The target is a type II toxin-antitoxin system VapC family toxin from a Rubrobacteraceae bacterium.

Target sequence: MSADAGGAAQASGPTVIDASAVLAWLRDEPGSDTVAGRLDGSFLSAVNLSEVLQKHLAVGTLSGPEAAGFAGDLASLGLSVVPFREREAALAAVLWDETRRLGLGLADRACMATAVGFGLPALTADRPWAEVEWKGLSVELIR

Starting minibinder: MVREEVAEIIRRLAGSSDPALKELRREAEEALMAYLKSLFSKGSARARALRSLERVVEEAARFLR

Modelled complex:
């Protein structure tokens, strides 16, 4: 099924974006334009933010001060970083049984839990997410 | 910092209906996006992105005086 059949209009609206989609945007990978069009009004779990930043601090492409300012920069573009709290932790734990065989870890479940809690779709580049069956979870793929 | 000035310009222009100010906000957003992408690459992209941010600040000064 063509996820882009409706163009920008069909892809509009708030989402909760995972680390893979954010990285695809930052690195100009396939799906980058889809993510760029969904930044405004969307959310990113602090767990997934940490994932994105840590990956590039380790290889030296991002400095500590740049990492510290990154959430504010995302907010200027309309992407709000949101905390991972007790409710998200509980939902992420409950999601474990439905996600473990797909190789999806805690950070993936943090995004899903945030999406369920907000009643918004989760936006990801990771195709196995589409196989997760959970009441209240809607998954959109960027490619 | 020029990045912070651009972020402030984007906030100040939020919700404007003036076509020139909407275009300036779009340009500011594009410059900030390019800067963020440059943090995840090596080479001269960061210097170019910083110059684009500087141009946005200069343009905004003409509109927001």
């Amino acid at each position: 099924m063509s996820a882009d059949a409706g163009g920008a209009a069909q892809a509009s609206g708030p989402t909760v974006i995972d680390a893979s989609a954010v990285l695809a945007w930052l690195r100009d990978e396939p799906g980058s334009d889809t993510v760029a069009g969904r930044l405004d009004g969307s959310f990113l779990s602090a767990v997934n933010l940490s994932e994105v930043l840590q990956k590039h601090l380790a290889v030296g492409t991002l400095s500590g001060p740049e990492a510290a300012g990154f959430a504010g920069d995302l907010a200027s573009l309309g992407l709000s970083v949101v905390p991972f709290r007790e409710r998200e932790a509980a939902l992420a734990a409950v999601l474990w049984d439905e996600t473990r065989r797909l190789g999806l870890g805690l950070a993936d479940r943090a995004c899903m839990a945030t999406a369920v809690g907000f009643g918004l779709p989760a936006l990801t580049a990771d195709r196995p997410w589409a196989e997760v069956e959970w009441k209240g979870l809607s998954v959109e793929l960027i490619r | 910092m020029v990045r912070e000035e651009v972020a402030e310009i984007i906030r100040r222009l939020a919700g404007s209906s003036d076509p020139a100010l909407k275009e300036l906000r779009r340009e500011a957003e594009e410059a900030l996006m390019a800067y963020l992408k440059s943090l995840f690459s090596k080479g001269s992209a960061r210097a170019r992105a910083l110059r684009s941010l500087e141009r946005v600040v200069e343009e905004a000064a003409r509109f927001l005086r």

All structures and binding effects described here were predicted by computer, and none is an experimental result.

The first variant changed A to R at position 7, in the binder's first helix, for a predicted gain. Alanine had only grazed the target's S76. Arginine lay against the target's G72, D73 and S76, hydrogen-bonded to the G69 backbone and formed a salt bridge with D73, while the binder's R3 stopped packing there. A long, positive side chain seemed well suited to this acidic spot, and the variant became the running best.

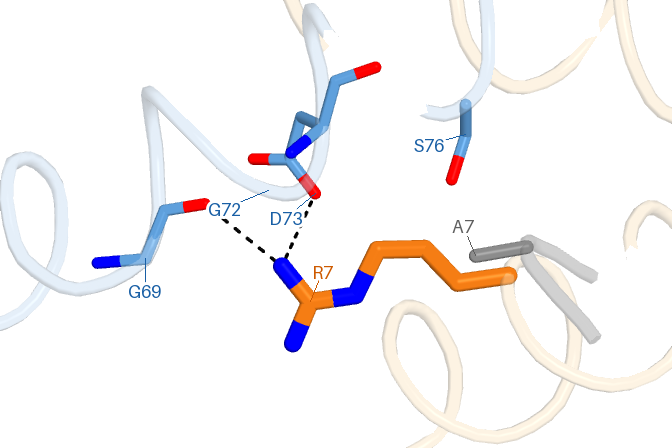
A to R at position 7, with the old side chain in gray, the new one in orange and the target's G69, G72, D73 and S76 in blue. Only one of the repeated predictions is pictured each time, with dashes for its possible hydrogen bonds; the text follows the consensus of the predictions, so the two can differ.

Changing K to G at position 42, in a binder loop, made no appreciable predicted difference. The lysine had touched the target's T61 in the starting model, but neither residue held a steady contact in this comparison, suggesting that the side chain contributed little. K42 stayed.

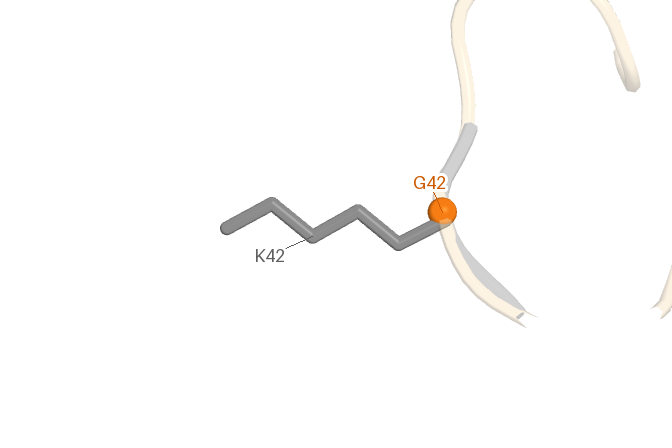
K to G at position 42, with no target residue close enough to draw.

R to I at position 7 was predicted to destabilize the complex. Isoleucine touched only the target's S76, giving up the salt bridge, the backbone hydrogen bond and the packing on G72 and D73. The binder's L32 also lost touch with D73. A shorter, nonpolar side chain apparently could not replace arginine's reach and charge.

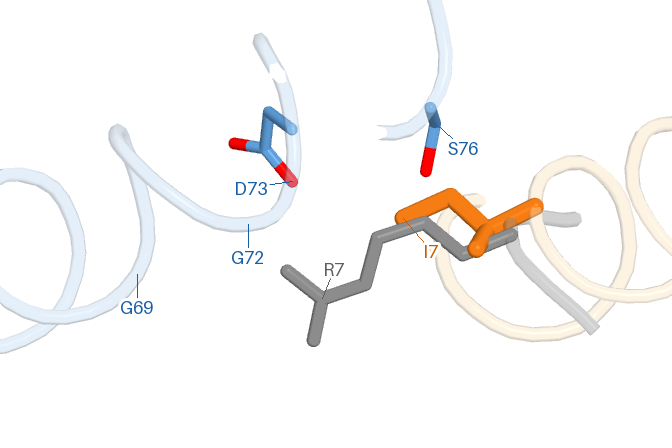
R to I at position 7, beside the target's G69, G72, D73 and S76.

A predicted gain came from R to H at position 25, in the binder's second helix. Neither residue touched the target steadily, so direct contacts do not explain it. Elsewhere, the binder's M1 settled on the target's P65 and its V2 on D73, while R3 lost its salt bridge to D73 and R7 its packing there. The running best now carried R7 and H25.

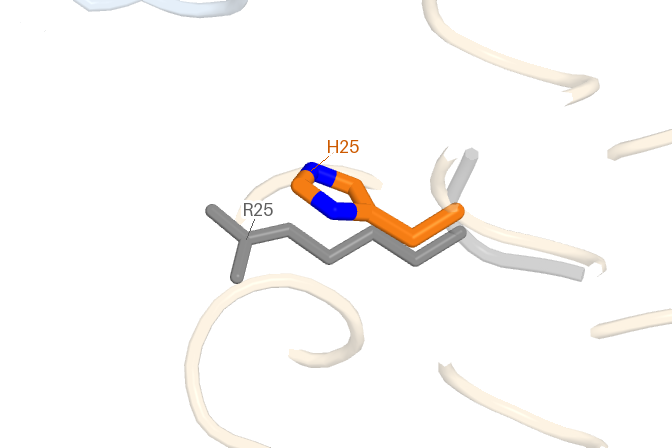
R to H at position 25, with no target residue near enough to show.

M to K at position 1, the binder's N-terminus, produced a predicted loss. Methionine had rested on the target's P65, whereas lysine found no steady partner. The binder's V2 also left D73, although R3 gained a salt bridge to it and packed on G69. A proline ring may suit a nonpolar neighbor better, but these rearrangements left the cause uncertain.

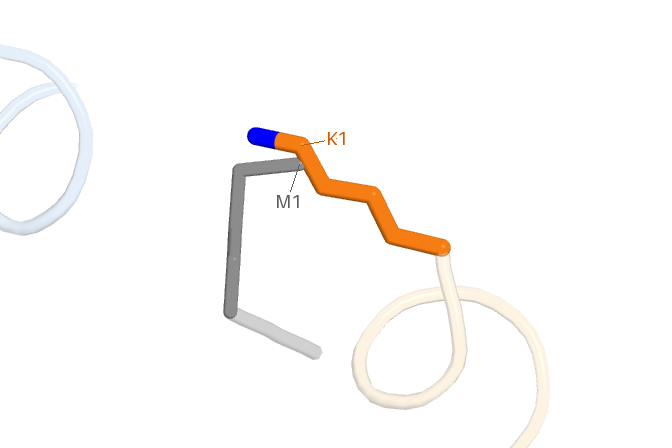
M to K at position 1, with the old binder overlaid on the new pose and no target residue in drawing range.

With L to N at position 36, in the second helix, the predicted loss was large. Asparagine kept leucine's contacts with the target's F70 and D73 and even added a hydrogen bond to D73, while the binder's F40 slipped off the target's V52. Burying a polar amide against an aromatic ring probably cost more than the hydrogen bond repaid.

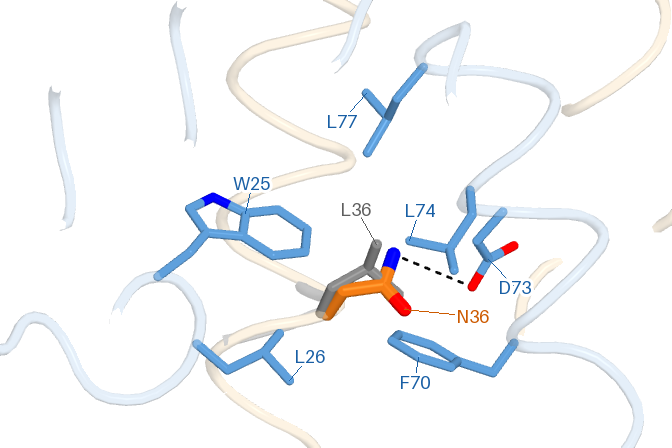
L to N at position 36, among the target's W25, L26, F70, D73, L74 and L77.

I to Q at position 10, in the first helix, was predicted to destabilize the complex severely. Glutamine still touched the target's S76 and added a hydrogen bond to its backbone. The binder's R3 regained its salt bridge, but M1, V2 and E29 lost their contacts with the target's P65, D73 and L77, respectively. A nonpolar residue here may help seat the surrounding parts of the binder.

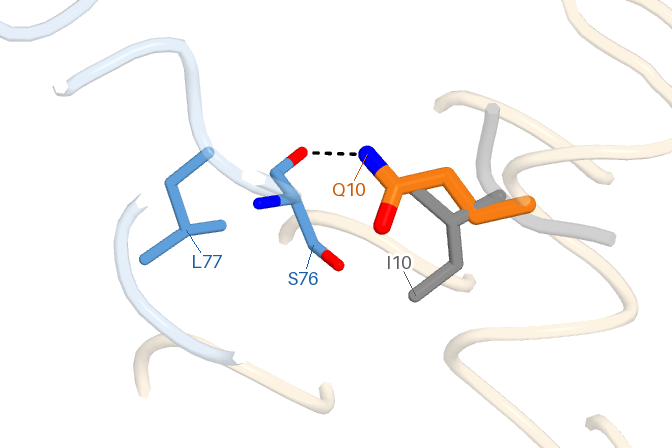
I to Q at position 10, next to the target's S76 and L77.

Replacing Y with R at position 35, in the second helix, brought a large predicted loss. Tyrosine had only brushed the target's E66 and D73, and arginine formed a salt bridge with E66. That apparent improvement leaves the result unexplained by the contacts, though the ring may have supported the binder's own fold.

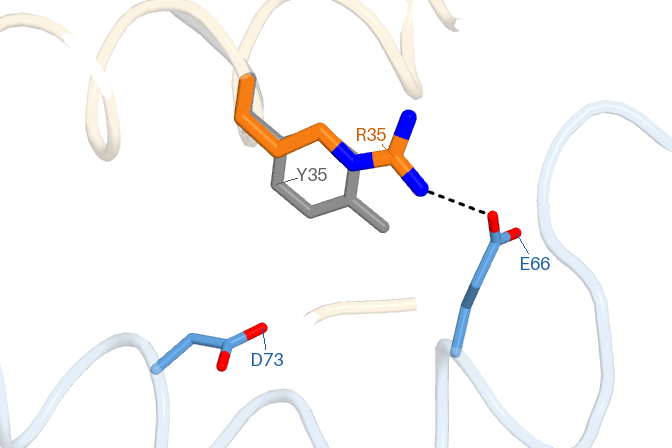
Y to R at position 35, near the target's E66 and D73.

R to Q at position 7 came out as a predicted loss. Glutamine preserved the hydrogen bond to the target's G69 backbone and the packing on G72, but offered D73 a neutral hydrogen bond in place of a salt bridge. The binder's R3 paired with D73 instead, and M1 and V2 lost their contacts. Together with the alanine and isoleucine results, this suggested that positive charge mattered at position 7.

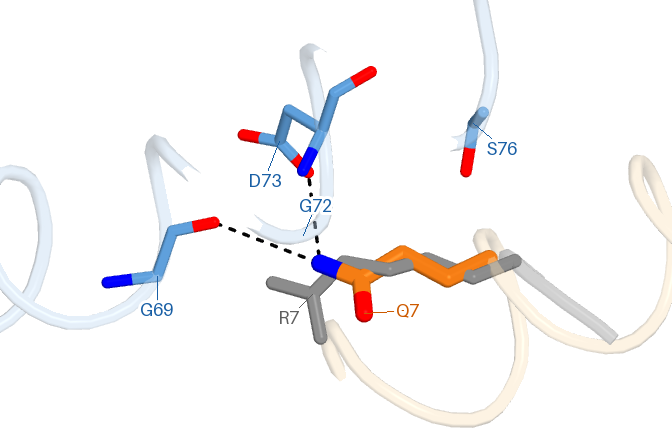
R to Q at position 7, facing the target's G69, G72, D73 and S76.

L to K at position 39, late in the second helix, was predicted to destabilize the complex strongly. Leucine had nestled against the target's L62, E66 and F70. Lysine kept only L62 and formed a salt bridge with D73. The binder's F40 also left the target's V52, and its R46 lost a hydrogen bond to the T61 backbone. The charge pair seemed a poor trade for leucine's fit in a largely nonpolar site.

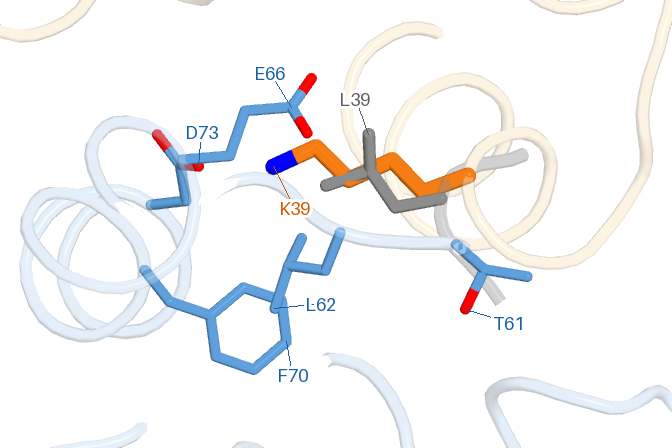
L to K at position 39, with the target's T61, L62, E66, F70 and D73.

The prediction was essentially unchanged by V to R at position 2, in the N-terminal loop. Valine had touched the target's D73, while arginine made no steady contact. The binder's M1 left P65, and R3 regained its salt bridge with D73. The N-terminal contacts thus looked exchangeable, so their loss alone probably did not account for the earlier outcomes. V2 was retained.

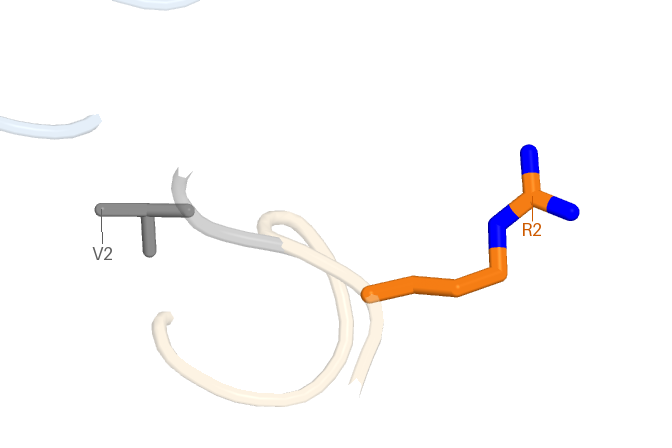
V to R at position 2, with the old binder overlaid on the new pose and no target residue close enough to draw.

L to Y at position 39 gave a large predicted loss. Tyrosine kept the target's L62 and F70 and reached H56 while leaving E66. Next door, the binder's F40 lost the target's V52 and F70 and met R27 instead. The bulkier ring probably crowded its neighbor. Considering lysine too, this site appeared to favor a compact, nonpolar side chain.

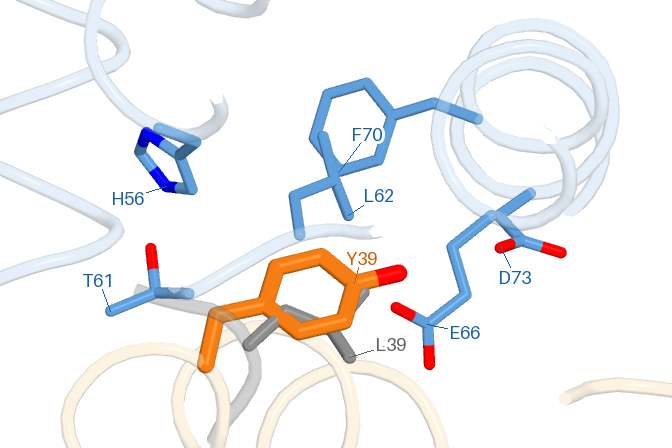
L to Y at position 39, amid the target's H56, T61, L62, E66, F70 and D73.

Swapping I for M at position 10 had little predicted effect. Both residues packed on the target's S76, and no other contact changed. Since glutamine is similar in size to methionine and had fared far worse, nonpolar character seemed more important here than exact shape. The running best kept I10.

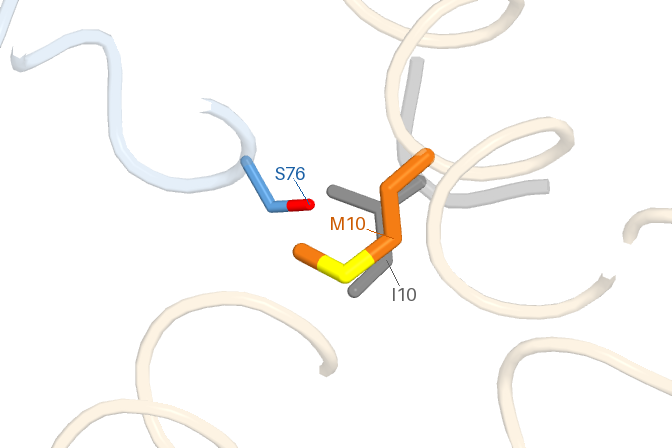
I to M at position 10, against the target's S76.

M to K at position 33, in the second helix, was about neutral in the prediction. Lysine lay on the target's W25 and L77 as methionine had. Its hydrocarbon stem could plausibly do the packing while its charged tip stayed in water. The mutation was not carried forward.

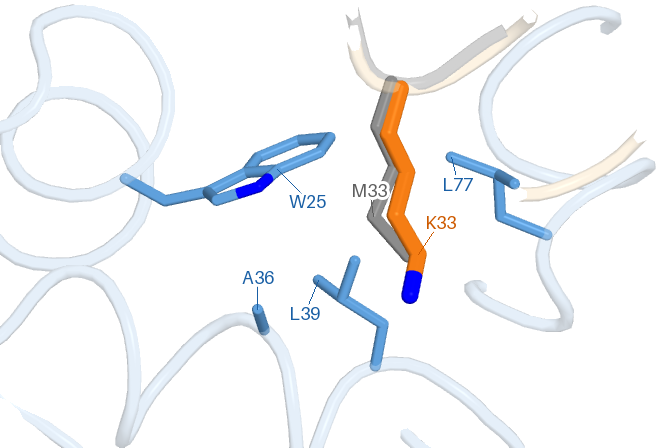
M to K at position 33, by the target's W25, A36, L39 and L77.

A predicted loss followed from K to N at position 37, in the same helix. Lysine had stretched across the target's W25, L26 and D28, forming a salt bridge with D28. Asparagine managed only a hydrogen bond to the L26 backbone. Both length and charge probably helped here, though this mutation could not separate them.

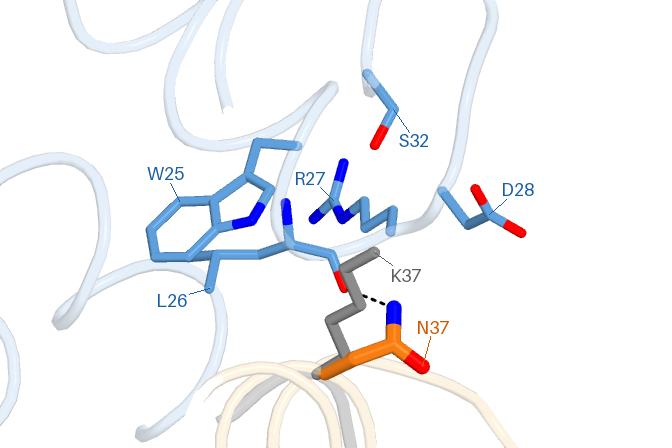
K to N at position 37, alongside the target's W25, L26, R27, D28 and S32.

L to I at position 36 was predicted to destabilize the complex. Isoleucine kept the target's F70 and D73 and added W25 and L77, while the binder's F40 gained the target's L62. The wider contacts do not explain the loss. Branching close to the backbone may have suited the helix or the site less well, although staying nonpolar was less costly than asparagine had been.

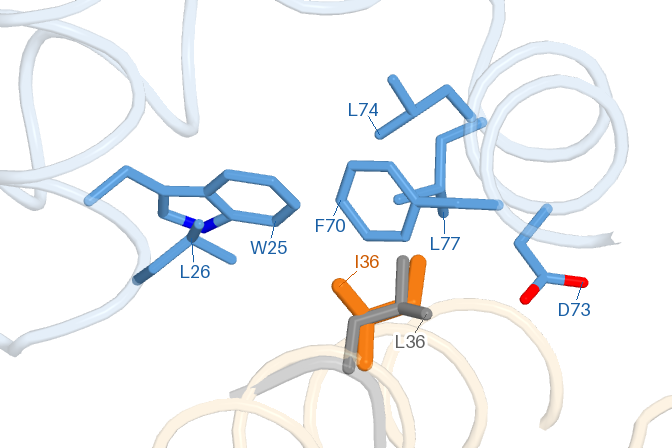
L to I at position 36, surrounded by the target's W25, L26, F70, D73, L74 and L77.

E to L at position 29, in the second helix, was predicted to stabilize the complex. Both residues packed on the target's L77, and no other contacts changed. The benefit probably came from giving that leucine a nonpolar partner in place of a charged one. L29 joined R7 and H25 in the running best.

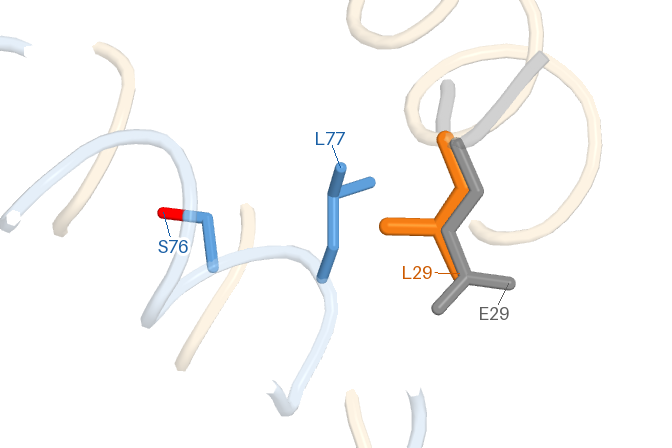
E to L at position 29, near the target's S76 and L77.

F to W at position 40, at the end of the second helix, left the prediction about level. Phenylalanine had contacted the target's L26, V52, H56 and F70. Tryptophan kept L26 and H56 but traded the others for L23, R27, K55 and V59, and the backbone of the binder's L39 gained a hydrogen bond to the target's T61. The larger ring apparently found a different but comparable fit, and F40 stayed.

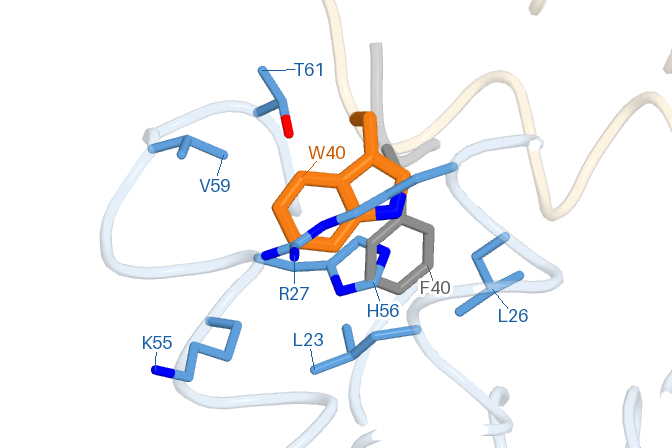
F to W at position 40, with the target's L23, L26, R27, K55, H56, V59 and T61.

The best design overall combined A to R at position 7, R to H at position 25 and E to L at position 29. It showed a large predicted gain over the start, and its interface was modelled with confidence.

Final minibinder: MVREEVREIIRRLAGSSDPALKELHREALEALMAYLKSLFSKGSARARALRSLERVVEEAARFLR

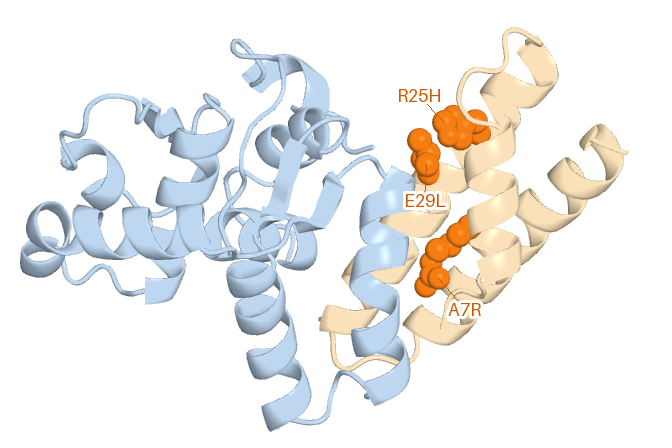
The final complex, with the target in pale blue, the binder in pale orange and the side chains that differ from the start as orange spheres.

For this target, the predictions favor a nonpolar face along the binder's second helix. Leucine was preferred at binder positions 36 and 39, both against the target's F70, and at 29, where it joined the binder's L32 on the target's L77. Position 40 accepted either aromatic ring tried, and 33 accepted methionine or lysine across the target's W25 and L77. In the first helix, position 10 favored isoleucine or methionine against the target's S76.

Around that face, the predictions favor long, positive side chains at particular sites: arginine at binder position 7 for the target's D73 and G69 backbone, and lysine at 37 for the target's D28. The binder's R46 also engaged the target's E66 and T61, but was never varied. For less clear reasons, the models preferred methionine at binder position 1, histidine at 25 and tyrosine at 35, while 2 and 42 tolerated the changes tried.

The predictions argue against polar amides at binder positions 10 and 36, isoleucine at 36, charge or extra bulk at 39, and short or neutral replacements at 7 and 37. A new hydrogen bond or salt bridge was no guarantee of improvement, since most of the largest predicted losses came with one that replaced a hydrophobic side chain.